Designing a minibinder against an Anaeroplasma Fur family regulator

The target is a Fur family peroxide stress response transcriptional regulator from Anaeroplasma.

Target sequence: MQRRNTLQRLRVKEAIDVLGHPTSDELILYMNKTHPDVSLATIYRNLSILLEDGAVIKLKLGNSNIYEAVKEKHYHFVCRECKNIIDIPLDKMNEIMIPKEIMDNQIVDHDFVFFGYCKNCKKNIIWKEDEKNEEVCM

Starting binder sequence: SAAFFAALFARLSRRERRRMARTVRILKRRLERGQLKDPEEKAFVEEVVREFEEYLRLEEAAQ

Modelled complex:
């Protein structure tokens, strides 16, 4: 019984590692494709255990709740076009200054979420603008 | 196959089916934009997108 529960927990964790930043629906879809004998209740139960154990965290990025394997502190970028989520290592953000206090409140932690267009979608937006300019000229 | 989504959607409420369909469309967009770098994730997405589109075609034909 405990060995079976441990296996399903490892499989849910593996799914999160493969998907990177899955929503619950993406996780369910992946788990039903890769392990069709796993019930929805089993997926959610093991996800809850992973959250309680601190192996996975739940984040709200924009209007989406996603899951992520716990790792070194980092920030996130969300593409508004394709909804892809990119991890931003702290060393890419050396220029950000975080105060120790603000309005007489002690700051002990922080997070950043950036929104924009990823490199691939930025290229697609440029193509769409080129098409629009071509139509206007014609 | 289309059977996967027929079986999955039979277990979901109407709201859950709409949410899952939206999820598949987002995954399709990521695939089209070259966002899926992990080969295992890419193969998964290719398979579910193909099966979902087949499911939709069969549902439309049954009208």
């Amino acid at each position: 019984m405990q060995r079976r529960n441990t296996l399903q927990r490892l499989r849910v964790k593996e799914a999160i590692d493969v998907l990177g930043h899955p929503t619950s629906d993406e996780l369910i879809l992946y788990m039903n494709k890769t392990h069709p004998d796993v019930s929805l209740a089993t997926i959610y139960r093991n996800l809850s255990i992973l959250l309680e154990d601190g192996a996975v965290i739940k984040l709200k990025l924009g209007n989406s709740n996603i899951y992520e394997a716990v790792k070194e502190k980092h920030y996130h970028f969300v593409c508004r076009e394709c909804k892809n989520i990119i991890d931003i290592p702290l060393d890419k953000m050396n220029e950000i200054m975080i105060p120790k206090e603000i309005m007489d409140n002690q700051i002990v932690d922080h997070d950043f979420v950036f929104f924009g267009y990823c490199k691939n979608c930025k290229k697609n937006i440029i193509w769409k603008e080129d098409e629009k300019n071509e139509e206007v000229c014609m | 196959s289309a059977a996967f989504f027929a079986a999955l959607f039979a277990r979901l409420s109407r709201r859950e089916r709409r949410r899952m369909a939206r999820t598949v469309r987002i995954l399709k967009r990521r695939l089209e934009r070259g966002q899926l770098k992990d080969p295992e994730e890419k193969a998964f997405v290719e398979e579910v997108v193909r099966e979902f589109e087949e499911y939709l075609r069969l549902e439309e034909a049954a009208q």

All structures and binding outcomes here come from computation, and none has been measured.

The first variant carries p.Arg11Met in helix 1 of the binder, where Arg11 forms a hydrogen bond with target Asn32. If this edit is made, the binder is predicted to bind about as well as before. Met11 has no lasting contact with the target, which suggests that the hydrogen bond contributes little. The starting design remains the current lead.

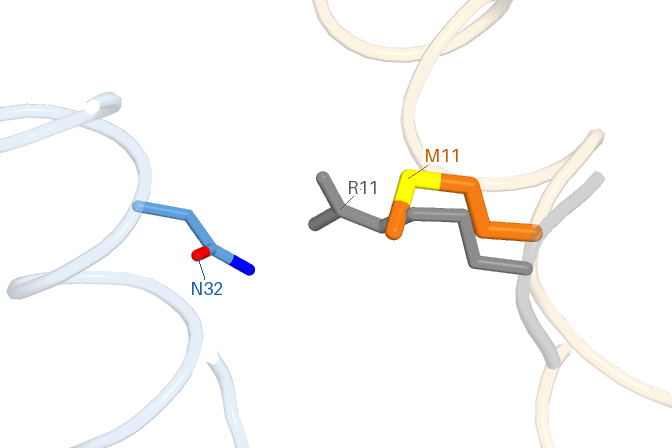
The p.Arg11Met edit beside target Asn32, with the old side chain in gray, the new one in orange and the target residue in blue. In every panel, a dashed line is a polar contact in that particular model; the description keeps to bonds found in a majority of the models.

Next, p.Phe44Tyr and p.Glu47Lys are combined in helix 3. Binder Phe44 rests against target Leu19, Leu29, Tyr30 and Lys33, while binder Glu47 forms a salt bridge with that lysine. Given these edits, the variant is expected to fall far short of the current lead in binding. It has no reliable bound arrangement, and both edits are dropped. A hydroxyl in a largely nonpolar patch and a positive charge facing a lysine are both plausible causes.

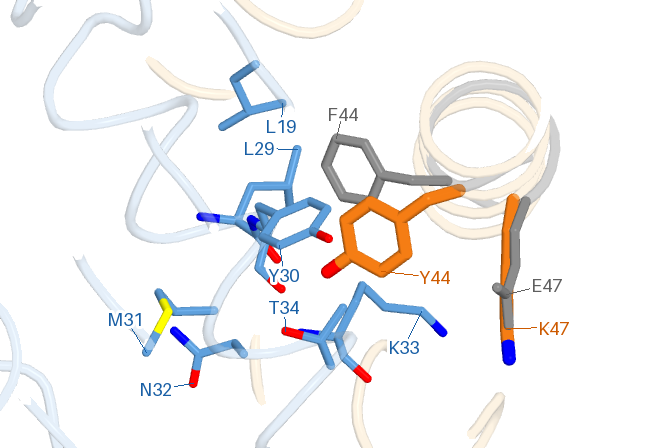
The p.Phe44Tyr and p.Glu47Lys edits, laid onto the earlier pose near target Leu19, Leu29, Tyr30 and Lys33.

The edit p.Phe4Leu replaces a helix 1 ring that lies against target Leu29, Asn32 and Lys33. For this variant, the prediction is much weaker binding. The binder cannot be placed on the target with confidence, so Phe4 stays. Leucine is also hydrophobic, so the size and flat face of the ring probably matter here.

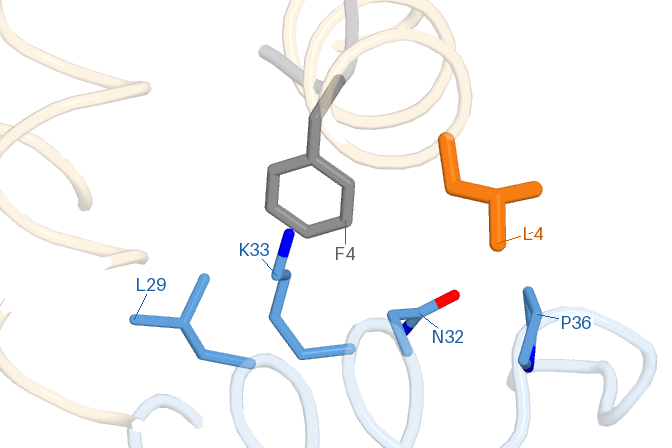
The p.Phe4Leu edit on the earlier pose, with target Leu29, Asn32, Lys33 and Pro36.

The edit p.Arg11Tyr returns to the binder arginine that hydrogen bonds to target Asn32. With it applied, modelled binding is sharply reduced, and the edit is set aside. No dependable complex emerges to show why. Since methionine is tolerated here, difficulty accommodating a rigid ring is a likelier cause than the missing hydrogen bond.

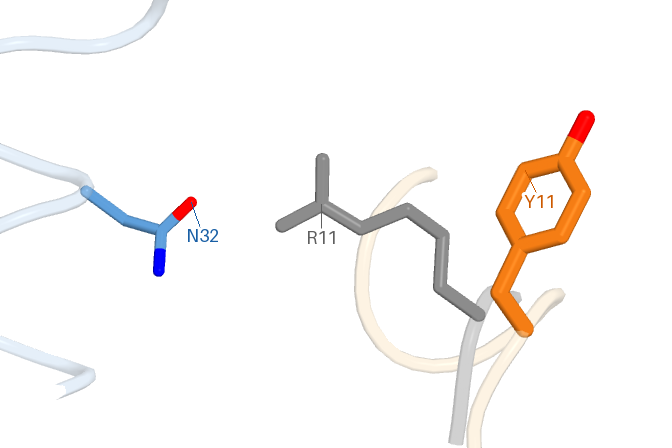
The p.Arg11Tyr edit on the earlier pose, next to target Asn32.

Another variant pairs p.Arg11Ser with p.Phe44Tyr, changing both the partner of target Asn32 and the ring seated among target Leu19, Leu29, Tyr30 and Lys33. The expectation is that the pair greatly weakens binding. The binder's placement is uncertain, and neither edit is kept. Both variants containing Tyr44 fare badly, which casts suspicion on the added hydroxyl, although neither tests it alone.

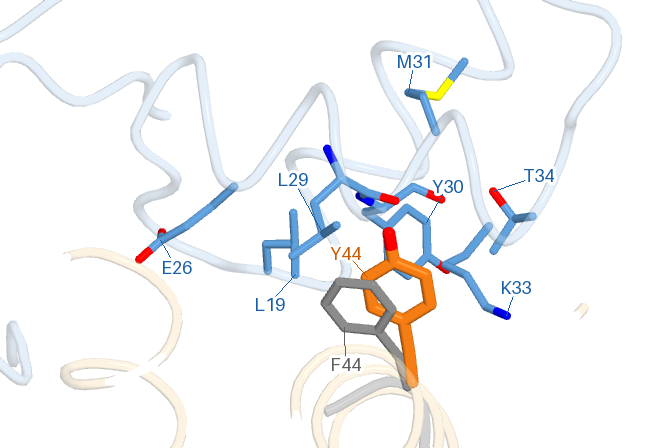
The p.Phe44Tyr edit on the earlier pose, among target residues including Leu19, Leu29, Tyr30 and Lys33.

The edit p.Leu12Pro falls in the loop between helices 1 and 2, where binder Leu12 only grazes target Leu40. Introducing it is predicted to lower binding steeply. No clear binding mode remains, and the leucine is retained. So faint a contact hardly explains the loss. Proline restricts the backbone and lacks an amide hydrogen, so it may distort the turn that positions the two helices.

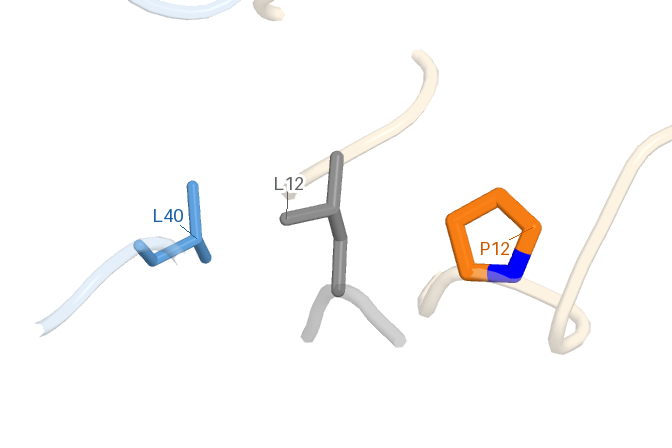
The p.Leu12Pro edit on the earlier pose, with target Leu40.

In helix 3, p.Glu40Arg reverses a charge. Binder Glu40 touches target Val18 and hydrogen bonds to target Tyr30, and it sits near the likewise negative target Glu14. If this edit is made, the binder is predicted to bind better. Arg40 keeps the Val18 contact but not the hydrogen bond. Elsewhere, binder Arg11 loses its hydrogen bond to target Asn32, and binder Val48 comes away from target Leu29. No salt bridge to Glu14 appears, so the gain probably reflects relief of repulsion. This variant becomes the current lead, and p.Glu40Arg is carried forward.

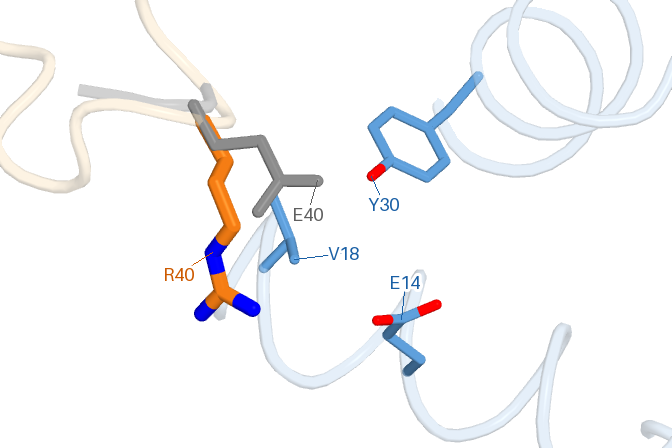
The p.Glu40Arg edit with target Glu14, Val18 and Tyr30.

On that background come p.Arg11Ala and p.Glu41Leu. Binder Arg11 now only brushes target Asn32, and binder Glu41 in helix 3 lies against target Val18 and Leu19. Given these edits, the variant is expected to roughly equal the current lead in binding. Ala11 makes no persistent contact, and Leu41 touches only Leu19. Unless the effects cancel, neither charged side chain seems essential. The current lead is unchanged.

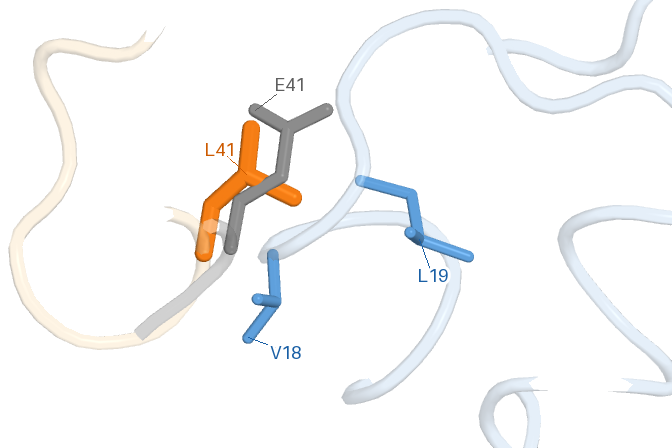
The p.Glu41Leu edit with target Val18 and Leu19.

The edit p.Met20Ile alters a helix 2 residue that reaches target Asp25 and Leu29. For this variant, computed binding comes out about the same. The shorter, branched Ile20 just skims target Leu29, suggesting that close packing at this position adds little. The current lead keeps its methionine.

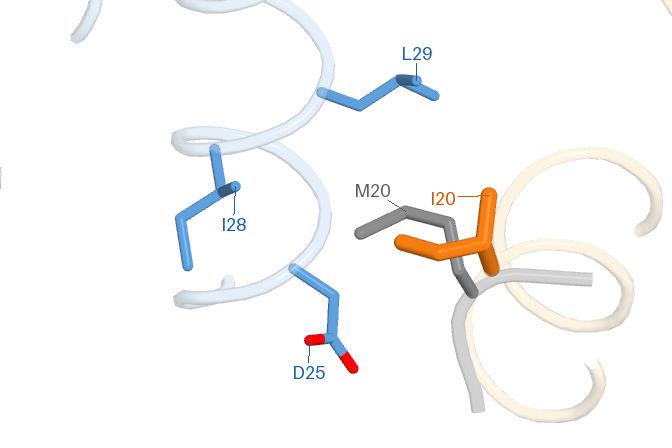
The p.Met20Ile edit with target Asp25, Ile28 and Leu29.

The edits p.Leu27Ile and p.Asp38Pro come together. Binder Leu27 in helix 2 leans on target Glu26, and binder Asp38, in the loop before helix 3, makes glancing contact with target Val18. With both applied, predicted binding is greatly reduced, and the pair is discarded. Ile27 still meets Glu26, while Pro38 has no stable contact. Binder Val48 leaves target Lys33, yet binder Arg11 and Thr23 gain hydrogen bonds to target Asn32 and Asp25 respectively, and binder Met20 reaches target Ile28. These contacts do not explain the result. Strain from proline in the loop, or from a beta-branched residue in the helix, is possible.

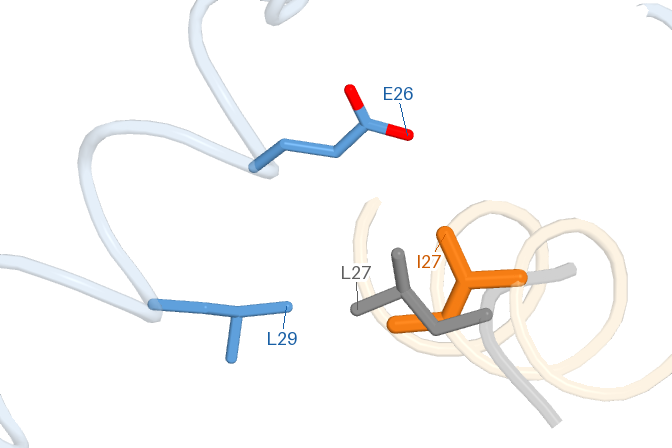
The p.Leu27Ile edit with target Glu26 and Leu29.

Also in helix 2, p.Val24Arg replaces a valine in marginal contact with target Leu29. The expectation is that this edit severely weakens binding. The variant has no well-defined position on the target and is not kept. A long, charged side chain probably fits poorly beside a leucine that the binder otherwise covers with nonpolar groups.

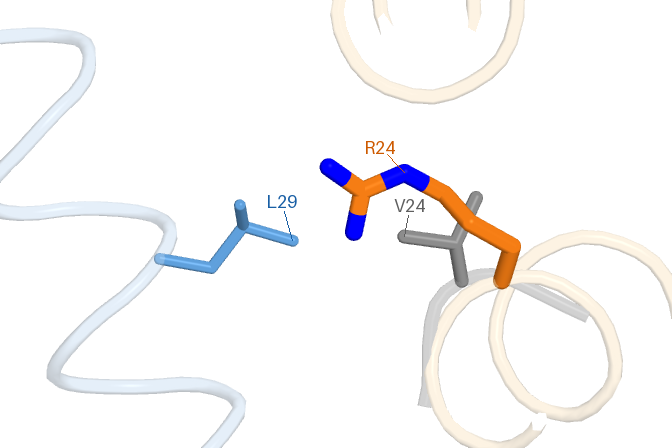
The p.Val24Arg edit on the earlier pose, beside target Leu29.

The next variant makes two helix 2 edits, p.Arg15Glu and p.Thr23Ala. Binder Arg15 has no regular partner on the target, whereas binder Thr23 sits against target Asp25 and Glu26. Introducing the pair is predicted to lower binding drastically. No trustworthy complex results, and both edits are dropped. Alanine may leave a gap against the acidic pair, and the charge reversal may make helix 2 less suited to that negative surface, but the effects cannot be separated.

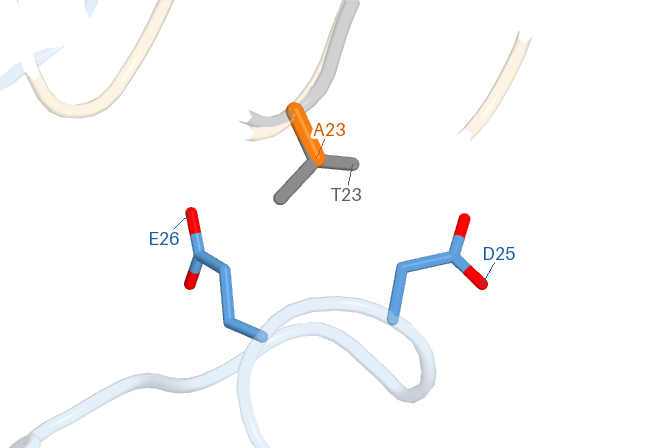
The p.Thr23Ala edit on the earlier pose, with target Asp25 and Glu26.

Then p.Thr23Ala is paired with p.Leu27Met. Both original binder residues touch target Glu26, and the threonine also meets target Asp25. If these edits are made, the binder is predicted to bind far worse. Its placement is again unresolved, and the current lead stands. Two large losses now share Ala23, which hints that the small, polar threonine suits this spot, though the companion edits could contribute.

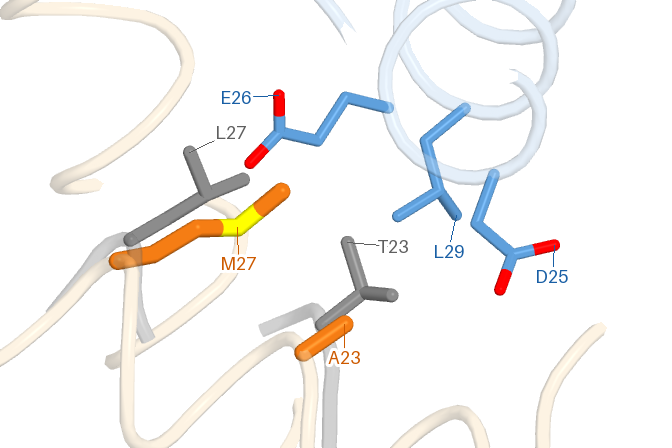
The p.Leu27Met and p.Thr23Ala edits with target Asp25, Glu26 and Leu29.

The edit p.Glu51Asp shortens a helix 3 side chain that forms a salt bridge with target Lys33. Given this edit, the variant is expected to trail the current lead in binding by a wide margin. Asp51 holds no steady contact with the target. The charge is the same, but with one methylene fewer the carboxylate probably cannot reach the lysine. Glu51 stays.

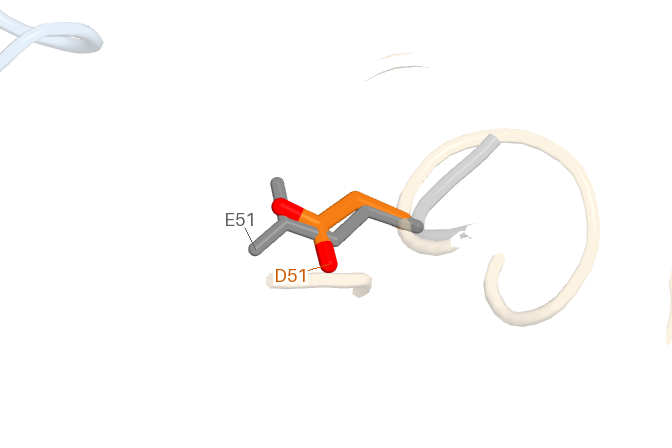
The p.Glu51Asp edit, with the old binder laid onto the new pose and no target residue drawn.

The edit p.Met20Trp puts a large aromatic group in place of the methionine that touches target Asp25 and Leu29. For this variant, the prediction is weaker binding, and it is not adopted. Trp20 keeps both contacts and adds target Ile28, so lost contacts are not the explanation. Since isoleucine is tolerated with less contact, the bulky indole may cost more in crowding than it gains in packing.

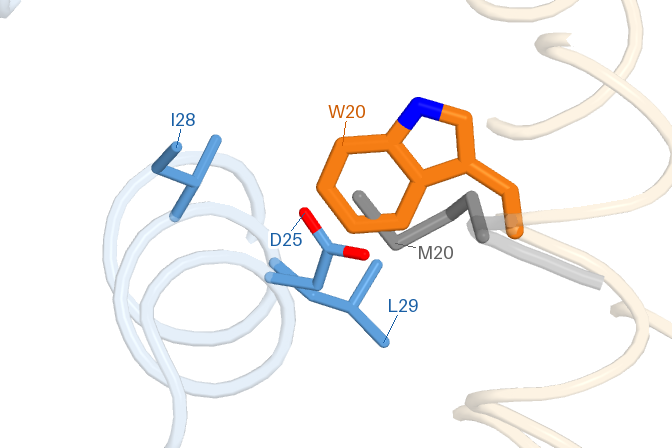
The p.Met20Trp edit with target Asp25, Ile28 and Leu29.

The edits p.Glu47Leu and p.Val48Phe change neighbors in helix 3. In the current lead both lie against target Lys33, with binder Glu47 also forming a salt bridge to it. With the two applied, modelled binding is heavily reduced. No convincing bound structure is found, and neither edit is retained. Leucine cannot pair with the lysine's charge, and phenylalanine may crowd the site. Both variants that remove Glu47 fare badly, consistent with a need for its charge, though each carries a second edit.

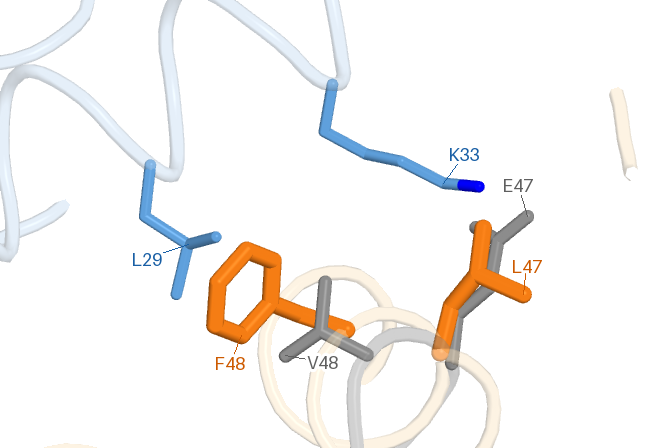
The p.Val48Phe and p.Glu47Leu edits on the earlier pose, with target Leu29 and Lys33.

In helix 2, p.Leu27Phe is combined with p.Arg29Leu. Binder Leu27 rests on target Glu26. Binder Arg29, which met target Glu81 and Cys82 in the starting design, has no consistent contact in the current lead. The expectation is that these edits strengthen binding. Phe27 keeps the Glu26 contact and extends to target Leu19 and Leu29, while the binder's new Leu29 settles against target Glu81 and Cys82. Binder Arg30 gains a hydrogen bond to the backbone of target Cys82, and binder Met20 loses touch with target Asp25. The ring plausibly fills out the hydrophobic patch while the leucine steadies contact with the target loop, but neither can be credited alone. Both edits are kept, and this variant becomes the current lead.

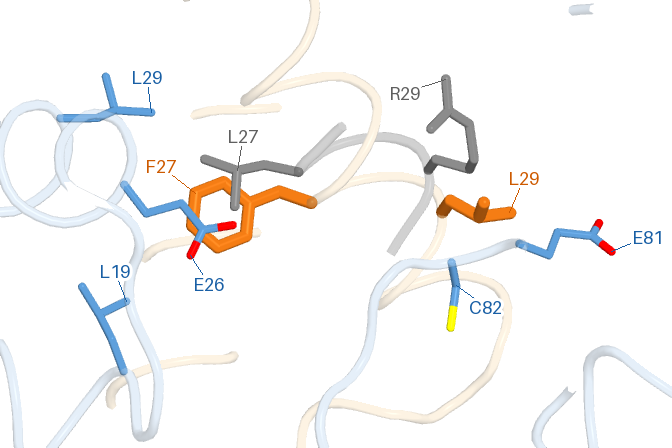
The p.Leu27Phe and p.Arg29Leu edits with target Leu19, Glu26, Leu29, Glu81 and Cys82.

The best design overall carries p.Leu27Phe, p.Arg29Leu and p.Glu40Arg. It is predicted to bind far better than the starting design, and its interface is modelled with confidence.

Final binder sequence: SAAFFAALFARLSRRERRRMARTVRIFKLRLERGQLKDPREKAFVEEVVREFEEYLRLEEAAQ

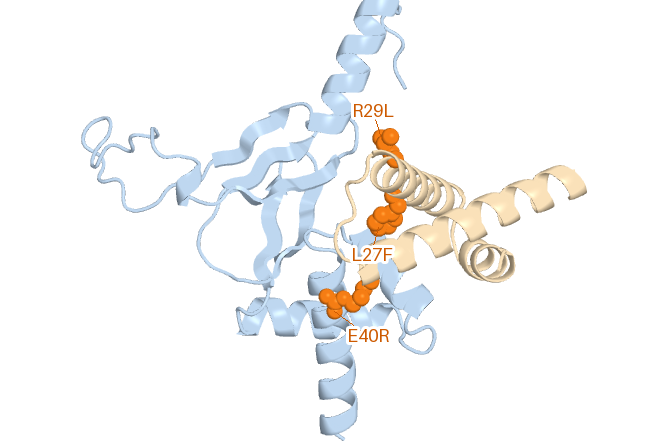
The whole final complex, with the target in pale blue, the binder in pale orange and the side chains that differ from the start as orange spheres.

Against this target, the predictions favor phenylalanine rings on and around the patch formed by target Leu19 and Leu29. Binder Phe4, Phe27 and Phe44 supply them, with Phe5 alongside, and the evidence is most direct for Phe4. They also favor glutamates at binder positions 47 and 51 to pair with target Lys33, with the full side-chain length needed at 51. Near target Glu14, arginine is preferred to glutamate at binder position 40. Paired edits point more tentatively to threonine at 23, against target Asp25 and Glu26, and to leucine at 29, against target Glu81 and Cys82. In the final model, binder Arg19, Arg30 and Arg33 form salt bridges with target Asp25, Glu26 and Glu81 respectively, and binder Gln35 hydrogen bonds to target Asn84, although no edit tests these.

Binder positions 11, 20 and 41 accept some substitutions with little predicted effect. The predictions argue against tyrosine at 11, tryptophan at 20, leucine at 4, proline at 12, arginine at 24 and aspartate at 51. With less certainty, they also disfavor tyrosine at 44, alanine at 23, loss of the acid at 47, and isoleucine at 27 together with proline at 38.